# Designing a minibinder for an Oligoflexus response regulator

The target is a response regulator from Oligoflexus, possibly a single domain of it.

Target sequence: MLNHPHKVVIVDDEEEVLEVIAEVVKRLFGDRVDVVAFSSSEETWEYVQHNEVRLVLSDLHLPRIHGLDLVRQIIGLNRGIQVVAITGDRSCSAAFECFMNGVHGYITKPATMQKIQDTVGQCLSHLDYWKRIIESMQEI

Starting binder: GYEEIFEGMTIEELQSILMYLLFYGDKDDKEVIEILMELVKYLKKYIKKYGPDEDDDAFFLYKPAKRIAKRRLKRYIAKKKQ

This is the structural model for those sequences.
């Protein structure tokens, strides 16, 4: 039901950042994830609406959209999609606003291997936990 | 030189520096581009000497780092000609 690979969407308007984050996520989590990267909020929103996505790694400073607007739209689908913010904003107020809007993780730039492993790993463990629960109810 | 500094570092430390340089906000900073190019050159020597290892985190970023370093250098040179 919640089987690997999980679709992970990464969105950042900086193509080099997308490339690095995608390679790190693939390396850290291997066959547990299927990574799709977009440089625009419009492509991301279209994809998320029409595909089974479990995790979105989103920059908060995307062109033509207010910071949390994309995140709010995705969470508002009520599909259990986890969202992790990746942002240069280190302010407590920005982090708290993300928390209040249901964001599941917050990575300040520059992203490190450890920050990505810890935050994304936690999201994937949450999925694995629920997979085990549901599978245990379906035994026999 | 940079090579001597890099030789004193663990693979984990080299990866951390690489991640920092790749995320560096001013992509046109000449010194940052030069350090990135030197690190990519060092990693190439490392790979040639020791070979790739599945558990060696620095190797998986080598190809994207090389691509990004060349792109930044090309962009820097193009802007300088304007």
């Amino acid at each position: 039901m919640l089987n690997h690979p999980h679709k992970v969407v990464i969105v950042d308007d900086e193509e080099e950042v997308l490339e690095v984050i995608a390679e790190v996520v693939k390396r850290l989590f291997g066959d547990r994830v299927d990574v799709v990267a977009f440089s625009s909020s419009e492509e991301t929103w279209e994809y998320v609406q029409h595909n089974e996505v479990r995790l979105v790694l989103s920059d908060l400073h995307l062109p033509r959209i207010h910071g949390l607007d994309l995140v709010r739209q995705i969470i508002g689908l009520n599909r259990g999609i986890q969202v992790v913010a990746i942002t240069g904003d280190r302010s407590c107020s920005a982090a708290f606003e993300c928390f209040m809007n249901g964001v599941h993780g917050y990575i300040t730039k520059p992203a490190t291997m450890q920050k990505i492993q810890d935050t994304v790993g936690q999201c994937l463990s949450h999925l694995d936990y629920w997979k085990r629960i549901i599978e245990s109810m379906q035994e026999i | 030189g940079y090579e001597e500094i890099f030789e004193g570092m663990t693979i984990e430390e080299l990866q951390s520096i690489l991640m920092y340089l790749l995320f560096y906000g001013d992509k046109d900073d000449k010194e940052v581009i030069e350090i990135l190019m030197e690190l990519v050159k060092y990693l190439k020597k490392y790979i040639k000497k020791y070979g790739p290892d599945e558990d060696d985190d620095a190797f998986f970023l080598y190809k994207p780092a090389k691509r990004i370093a060349k792109r930044r250098l090309k962009r820097y040179i193009a802007k300088k000609k304007q």

Every structure and binding outcome here is computed, and none comes from experiment.

## Helix 4 and the target's helical face

How does P64I, which replaces a helix 4 proline lying against target Glu19 and Glu23, affect binding?

Predicted binding strength increases greatly, and this mutant becomes the reference, the design on which further changes are made. Ile64 rests on target Val20, and binder Arg67 gains a salt bridge to target Glu23. Removing proline may steady the helix while adding a well-fitting nonpolar side chain.

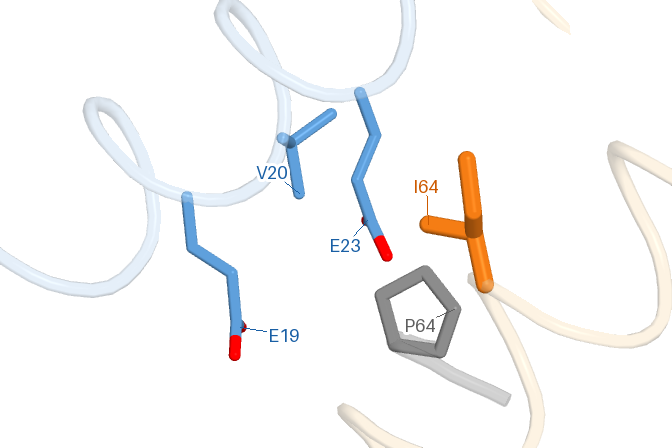
P64I is shown with the old side chain in gray, the new in orange, and target Glu19, Val20 and Glu23 in blue. These views use one predicted model apiece and draw its polar contacts as dashes; a bond that most other predictions lack is treated as absent in the text.

Should we worry about R72F, given that Arg72 forms a salt bridge with target Glu16?

Yes, binding is predicted to worsen sharply. Phe72 still touches Glu16 but cannot offset its charge, and binder Arg71 loses its bridge there too. This acid probably needs positive partners.

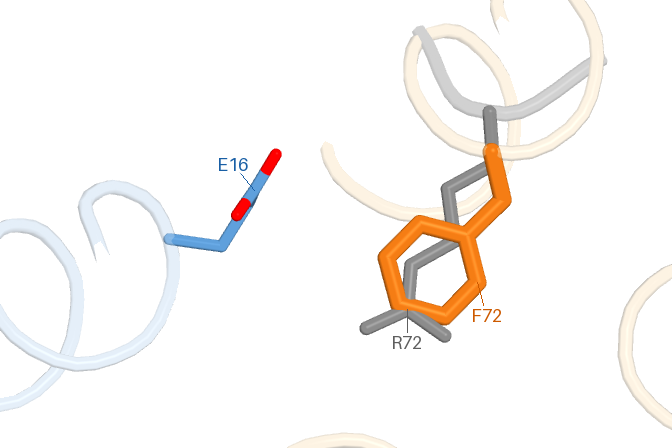
R72F is shown beside target Glu16.

Does D57N, at an aspartate paired with target Arg27, improve, impair or maintain binding?

It likely impairs it. Asn57 hydrogen-bonds to Arg27 and touches target Met113, apparently a poor trade for a salt bridge.

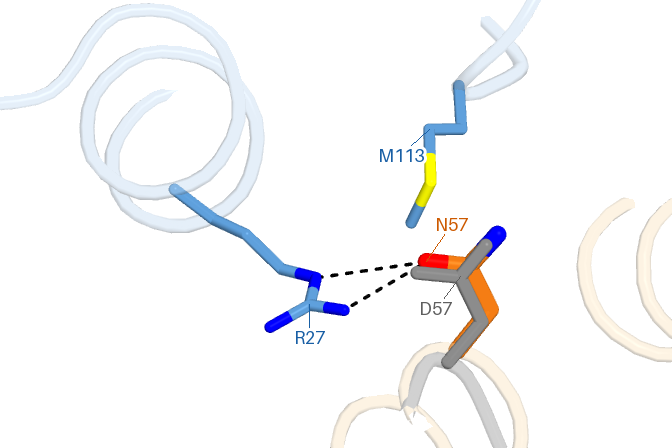
D57N is shown with target Arg27 and Met113.

If we make I64L, replacing the isoleucine on target Val20, do we lose affinity?

Yes, predicted affinity falls steeply. Leu64 reaches both Val20 and Glu23 of the target, so nonpolar contact alone is not enough. Isoleucine's branching near the backbone may fit better.

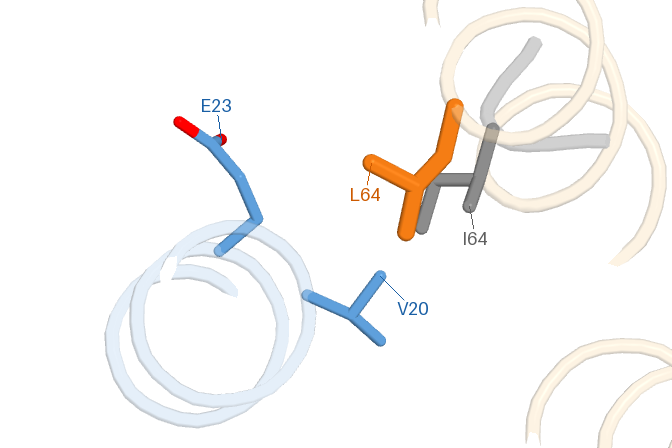
I64L is shown with target Val20 and Glu23.

## Helix 2 and the neighboring charged contacts

Which binds more tightly, the Y24R mutant or the reference, whose Tyr24 lies against target Lys109 and hydrogen-bonds to its backbone?

Neither; their predictions look equivalent, and the reference stays. Arg24 finds no stable partner, but new hydrogen bonds from binder Glu12 and Gln15 to target Thr112 and Ala111 may compensate.

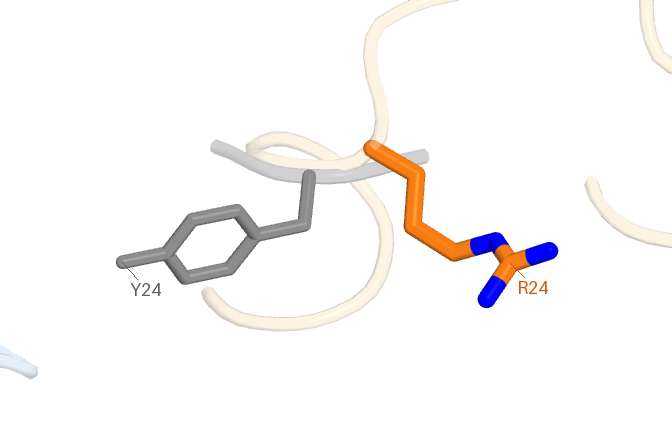
Y24R is shown with the old binder overlaid on the new pose.

Does L22A, which shortens a leucine touching target Glu16, Val17 and Val20, compromise binding?

Yes, modelled binding is badly compromised. Alanine hardly reaches those residues, and binder Ile64 also leaves target Val20, probably uncovering part of the nonpolar patch.

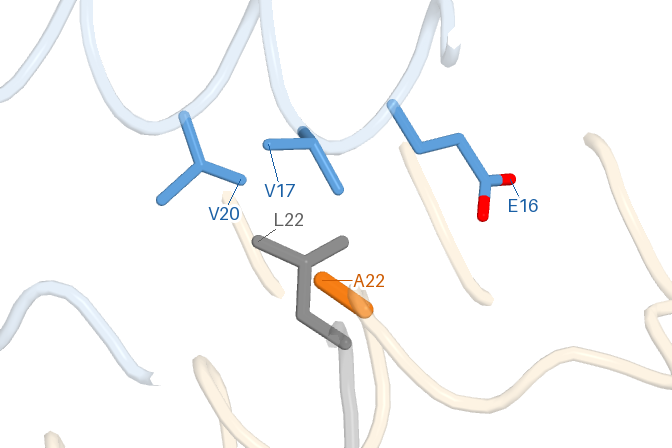
L22A is shown with target Glu16, Val17 and Val20.

What is the impact of R67N, at the helix 4 arginine bridging target Glu19 and Glu23?

Computed binding strength decreases. Asn67 makes no lasting contact, presumably because a short, neutral side chain cannot pair with these acids as arginine does.

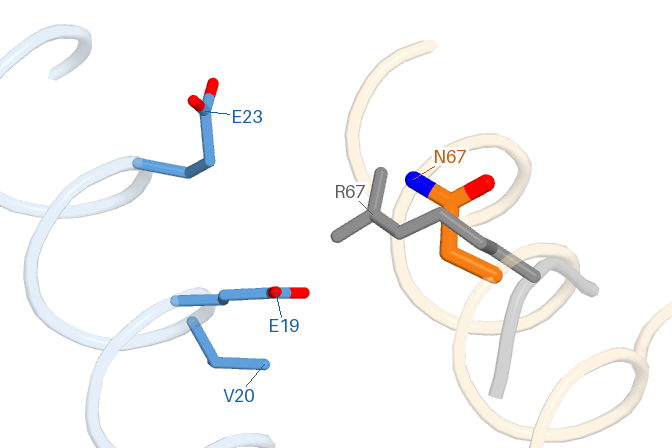
R67N is shown with target Glu19, Val20 and Glu23.

Is S16G, at a helix 2 serine that only grazes target Thr112, cause for concern?

No, it is predicted to leave binding about the same, though it is not kept. Gly16 is similarly peripheral, suggesting that the serine contributes little.

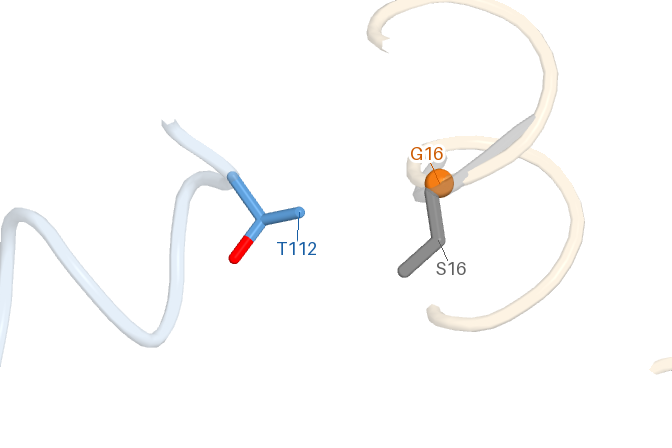
S16G is shown near target Thr112.

Would Y20F, which takes the hydroxyl off a helix 2 tyrosine skimming target Pro110, help, harm or preserve binding?

It is expected to harm it. Phe20 skims Pro110 just as lightly, so the contacts do not explain the loss.

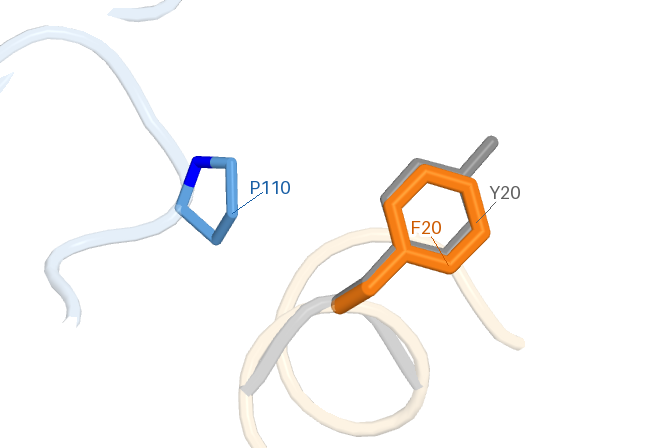
Y20F is shown near target Pro110.

## Along helix 4 and the loop before it

Do we lose affinity with D55V, at a loop aspartate that has a backbone hydrogen bond with target Arg27?

Yes, predicted affinity falls. Val55 has no steady hold on the target, and binder Leu22 slips off target Glu16 and Val17. Although new salt bridges form elsewhere, valine may reshape the loop and unsettle the fit.

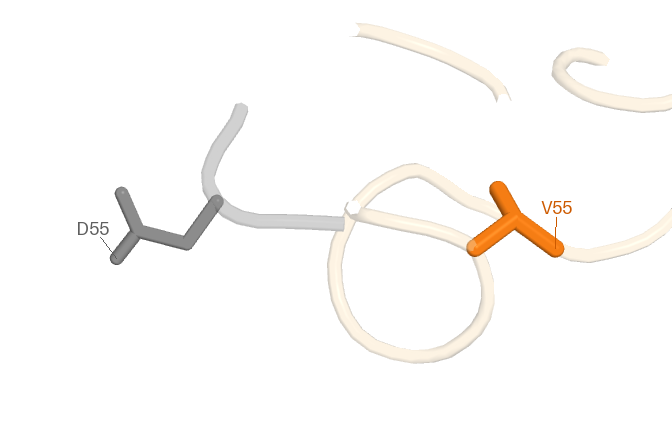
D55V is shown with the old binder overlaid on the new pose.

Which holds the target better, D56N or the reference, whose Asp56 just brushes target Arg27?

The reference does, by prediction. Asn56 makes the same marginal contact, while binder Arg71 loses its packing against target Glu16. The cause is unclear from these small shifts.

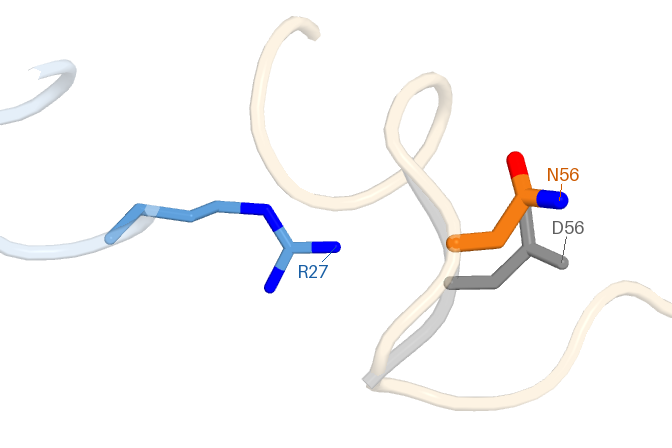
D56N is shown near target Arg27.

Does binding suffer with R71L, which replaces an arginine paired with target Glu16 and Glu19?

Yes, it suffers in the model. Leu71 scarcely meets either acid, and a new contact between binder Ile68 and target Val20 apparently cannot repay the lost salt bridges.

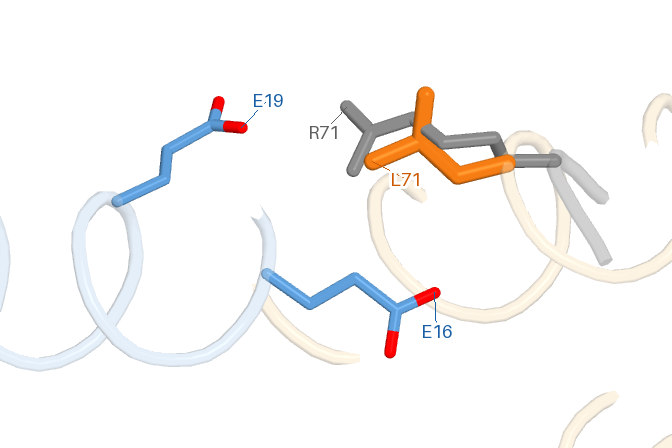
R71L is shown with target Glu16 and Glu19.

What happens with D56Y, which puts a ring where Asp56 barely reaches target Arg27?

Predicted binding strength decreases greatly. Tyr56 lies against Arg27, but binder Asp55 loses its backbone hydrogen bond with that residue. The bulky ring may disturb a more useful interaction than it adds.

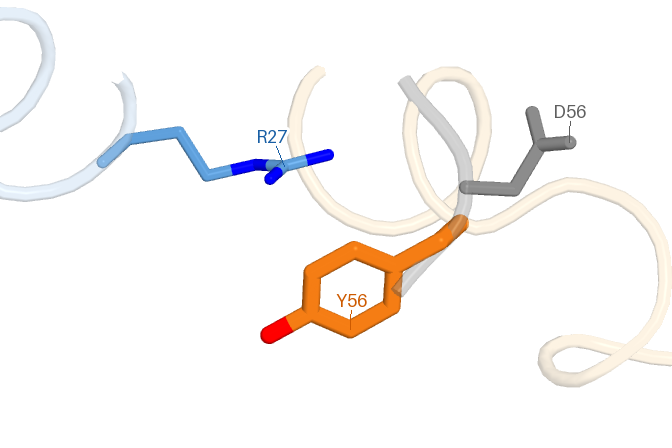
D56Y is shown beside target Arg27.

## Helix 2 at the target's Lys109 loop

Should we worry about F23Q, since Phe23 sits against target Val17, Lys109, Pro110 and Ala111?

No, it is predicted to enhance binding, and P64I/F23Q becomes the reference. Gln23 touches and hydrogen-bonds to Lys109. Binder Met19 now reaches target Ile21, and binder Glu12 hydrogen-bonds to target Thr112. These gains seem to outweigh lost contacts, including those of binder Leu22 with target Val17 and Val20.

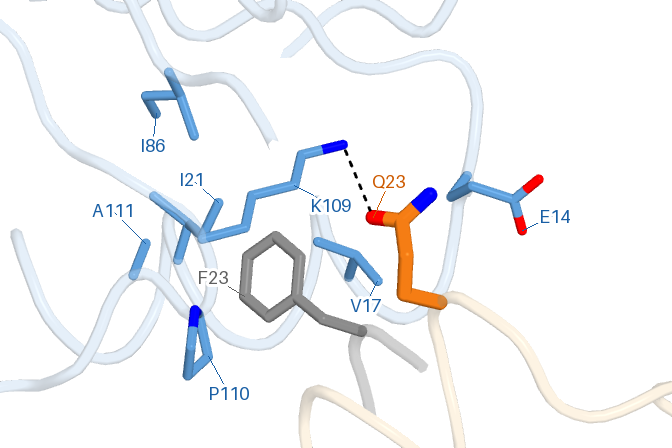
F23Q is shown with target Glu14, Val17, Ile21, Ile86, Lys109, Pro110 and Ala111.

## Helix 4 at target Glu16 and Arg27

With Gln23 in the binder, does R72F, at the arginine bridging to target Glu16, improve, impair or maintain binding?

It is predicted to impair it severely. Phe72 touches Glu16, but the binder adopts a different pose. A loss in both backgrounds suggests that this salt bridge is an anchor.

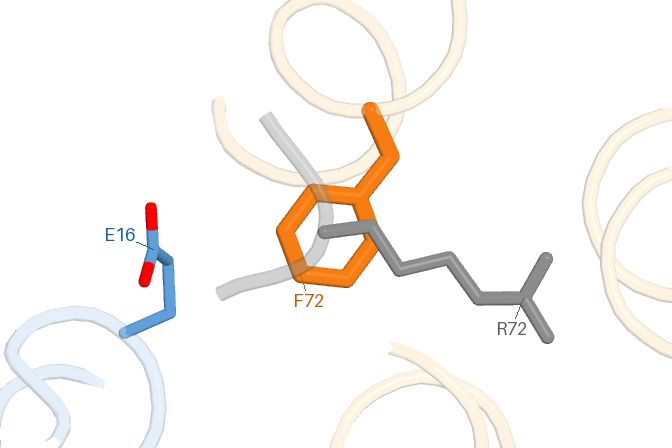
R72F is shown beside target Glu16, with the old binder overlaid on the new pose.

Does D56S cost affinity, now that Asp56 has a backbone hydrogen bond with target Arg27?

No, computed affinity is about the same, and the reference stays. Ser56 preserves the bond, which needs no particular side chain. Small size may matter more than charge here, although asparagine and tyrosine were tried on an earlier reference.

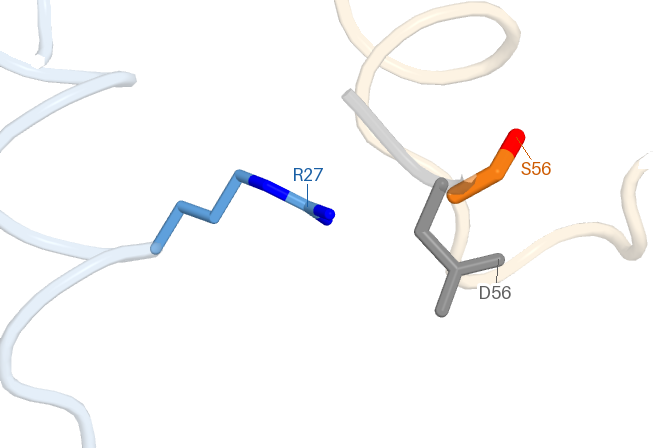
D56S is shown beside target Arg27.

Which binds more tightly, F60L or the reference, whose Phe60 spans target Glu23, Val24, Arg27 and Met113?

The reference is predicted to. Leu60 keeps the other contacts but loses Glu23, and binder Asp57 loses its salt bridge to target Arg27. The broader ring probably fills this site better and may help position that arginine.

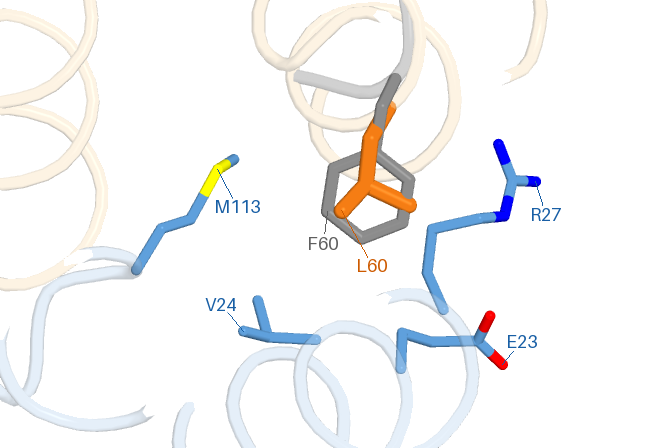
F60L is shown with target Glu23, Val24, Arg27 and Met113.

## The interface as a whole

The best design carries P64I/F23Q and is predicted to bind far better than the starting binder.

Final binder: GYEEIFEGMTIEELQSILMYLLQYGDKDDKEVIEILMELVKYLKKYIKKYGPDEDDDAFFLYKIAKRIAKRRLKRYIAKKKQ

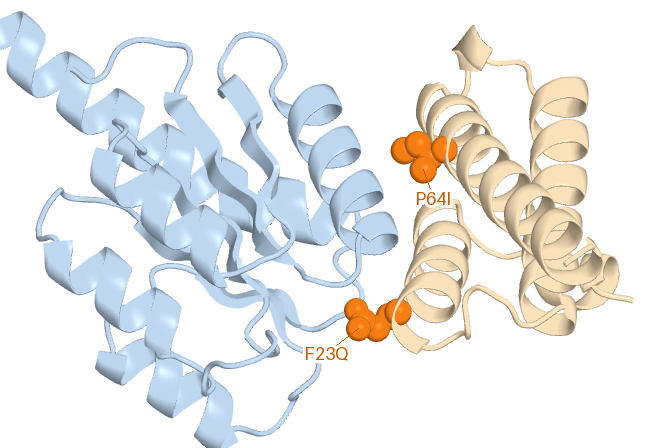
The final complex is shown with the target in pale blue, the binder in pale orange, and the P64I/F23Q side chains as orange spheres.

What does this target want from a binder?

The predictions favor complementary charges around a closely fitted nonpolar center. Binder Arg67, Arg71 and Arg72 meet the target's acidic stripe of Glu16, Glu19 and Glu23, while binder Asp57 pairs with target Arg27. Between these charged sites, the binder does better with phenylalanine than leucine at 60, and much better with isoleucine than proline or leucine at 64.

On helix 2, the predictions favor leucine's reach at 22, a hydrogen-bonding glutamine at 23 and, for unclear reasons, tyrosine at 20. Binder positions 16 and 24 each tolerate the change tried.

They argue against neutralizing the three arginines or Asp57, shrinking Leu22 or Phe60, and placing valine at 55 or asparagine or tyrosine at 56. Touching more of the target is no guarantee of better predicted binding, since shape and charge must also suit the site.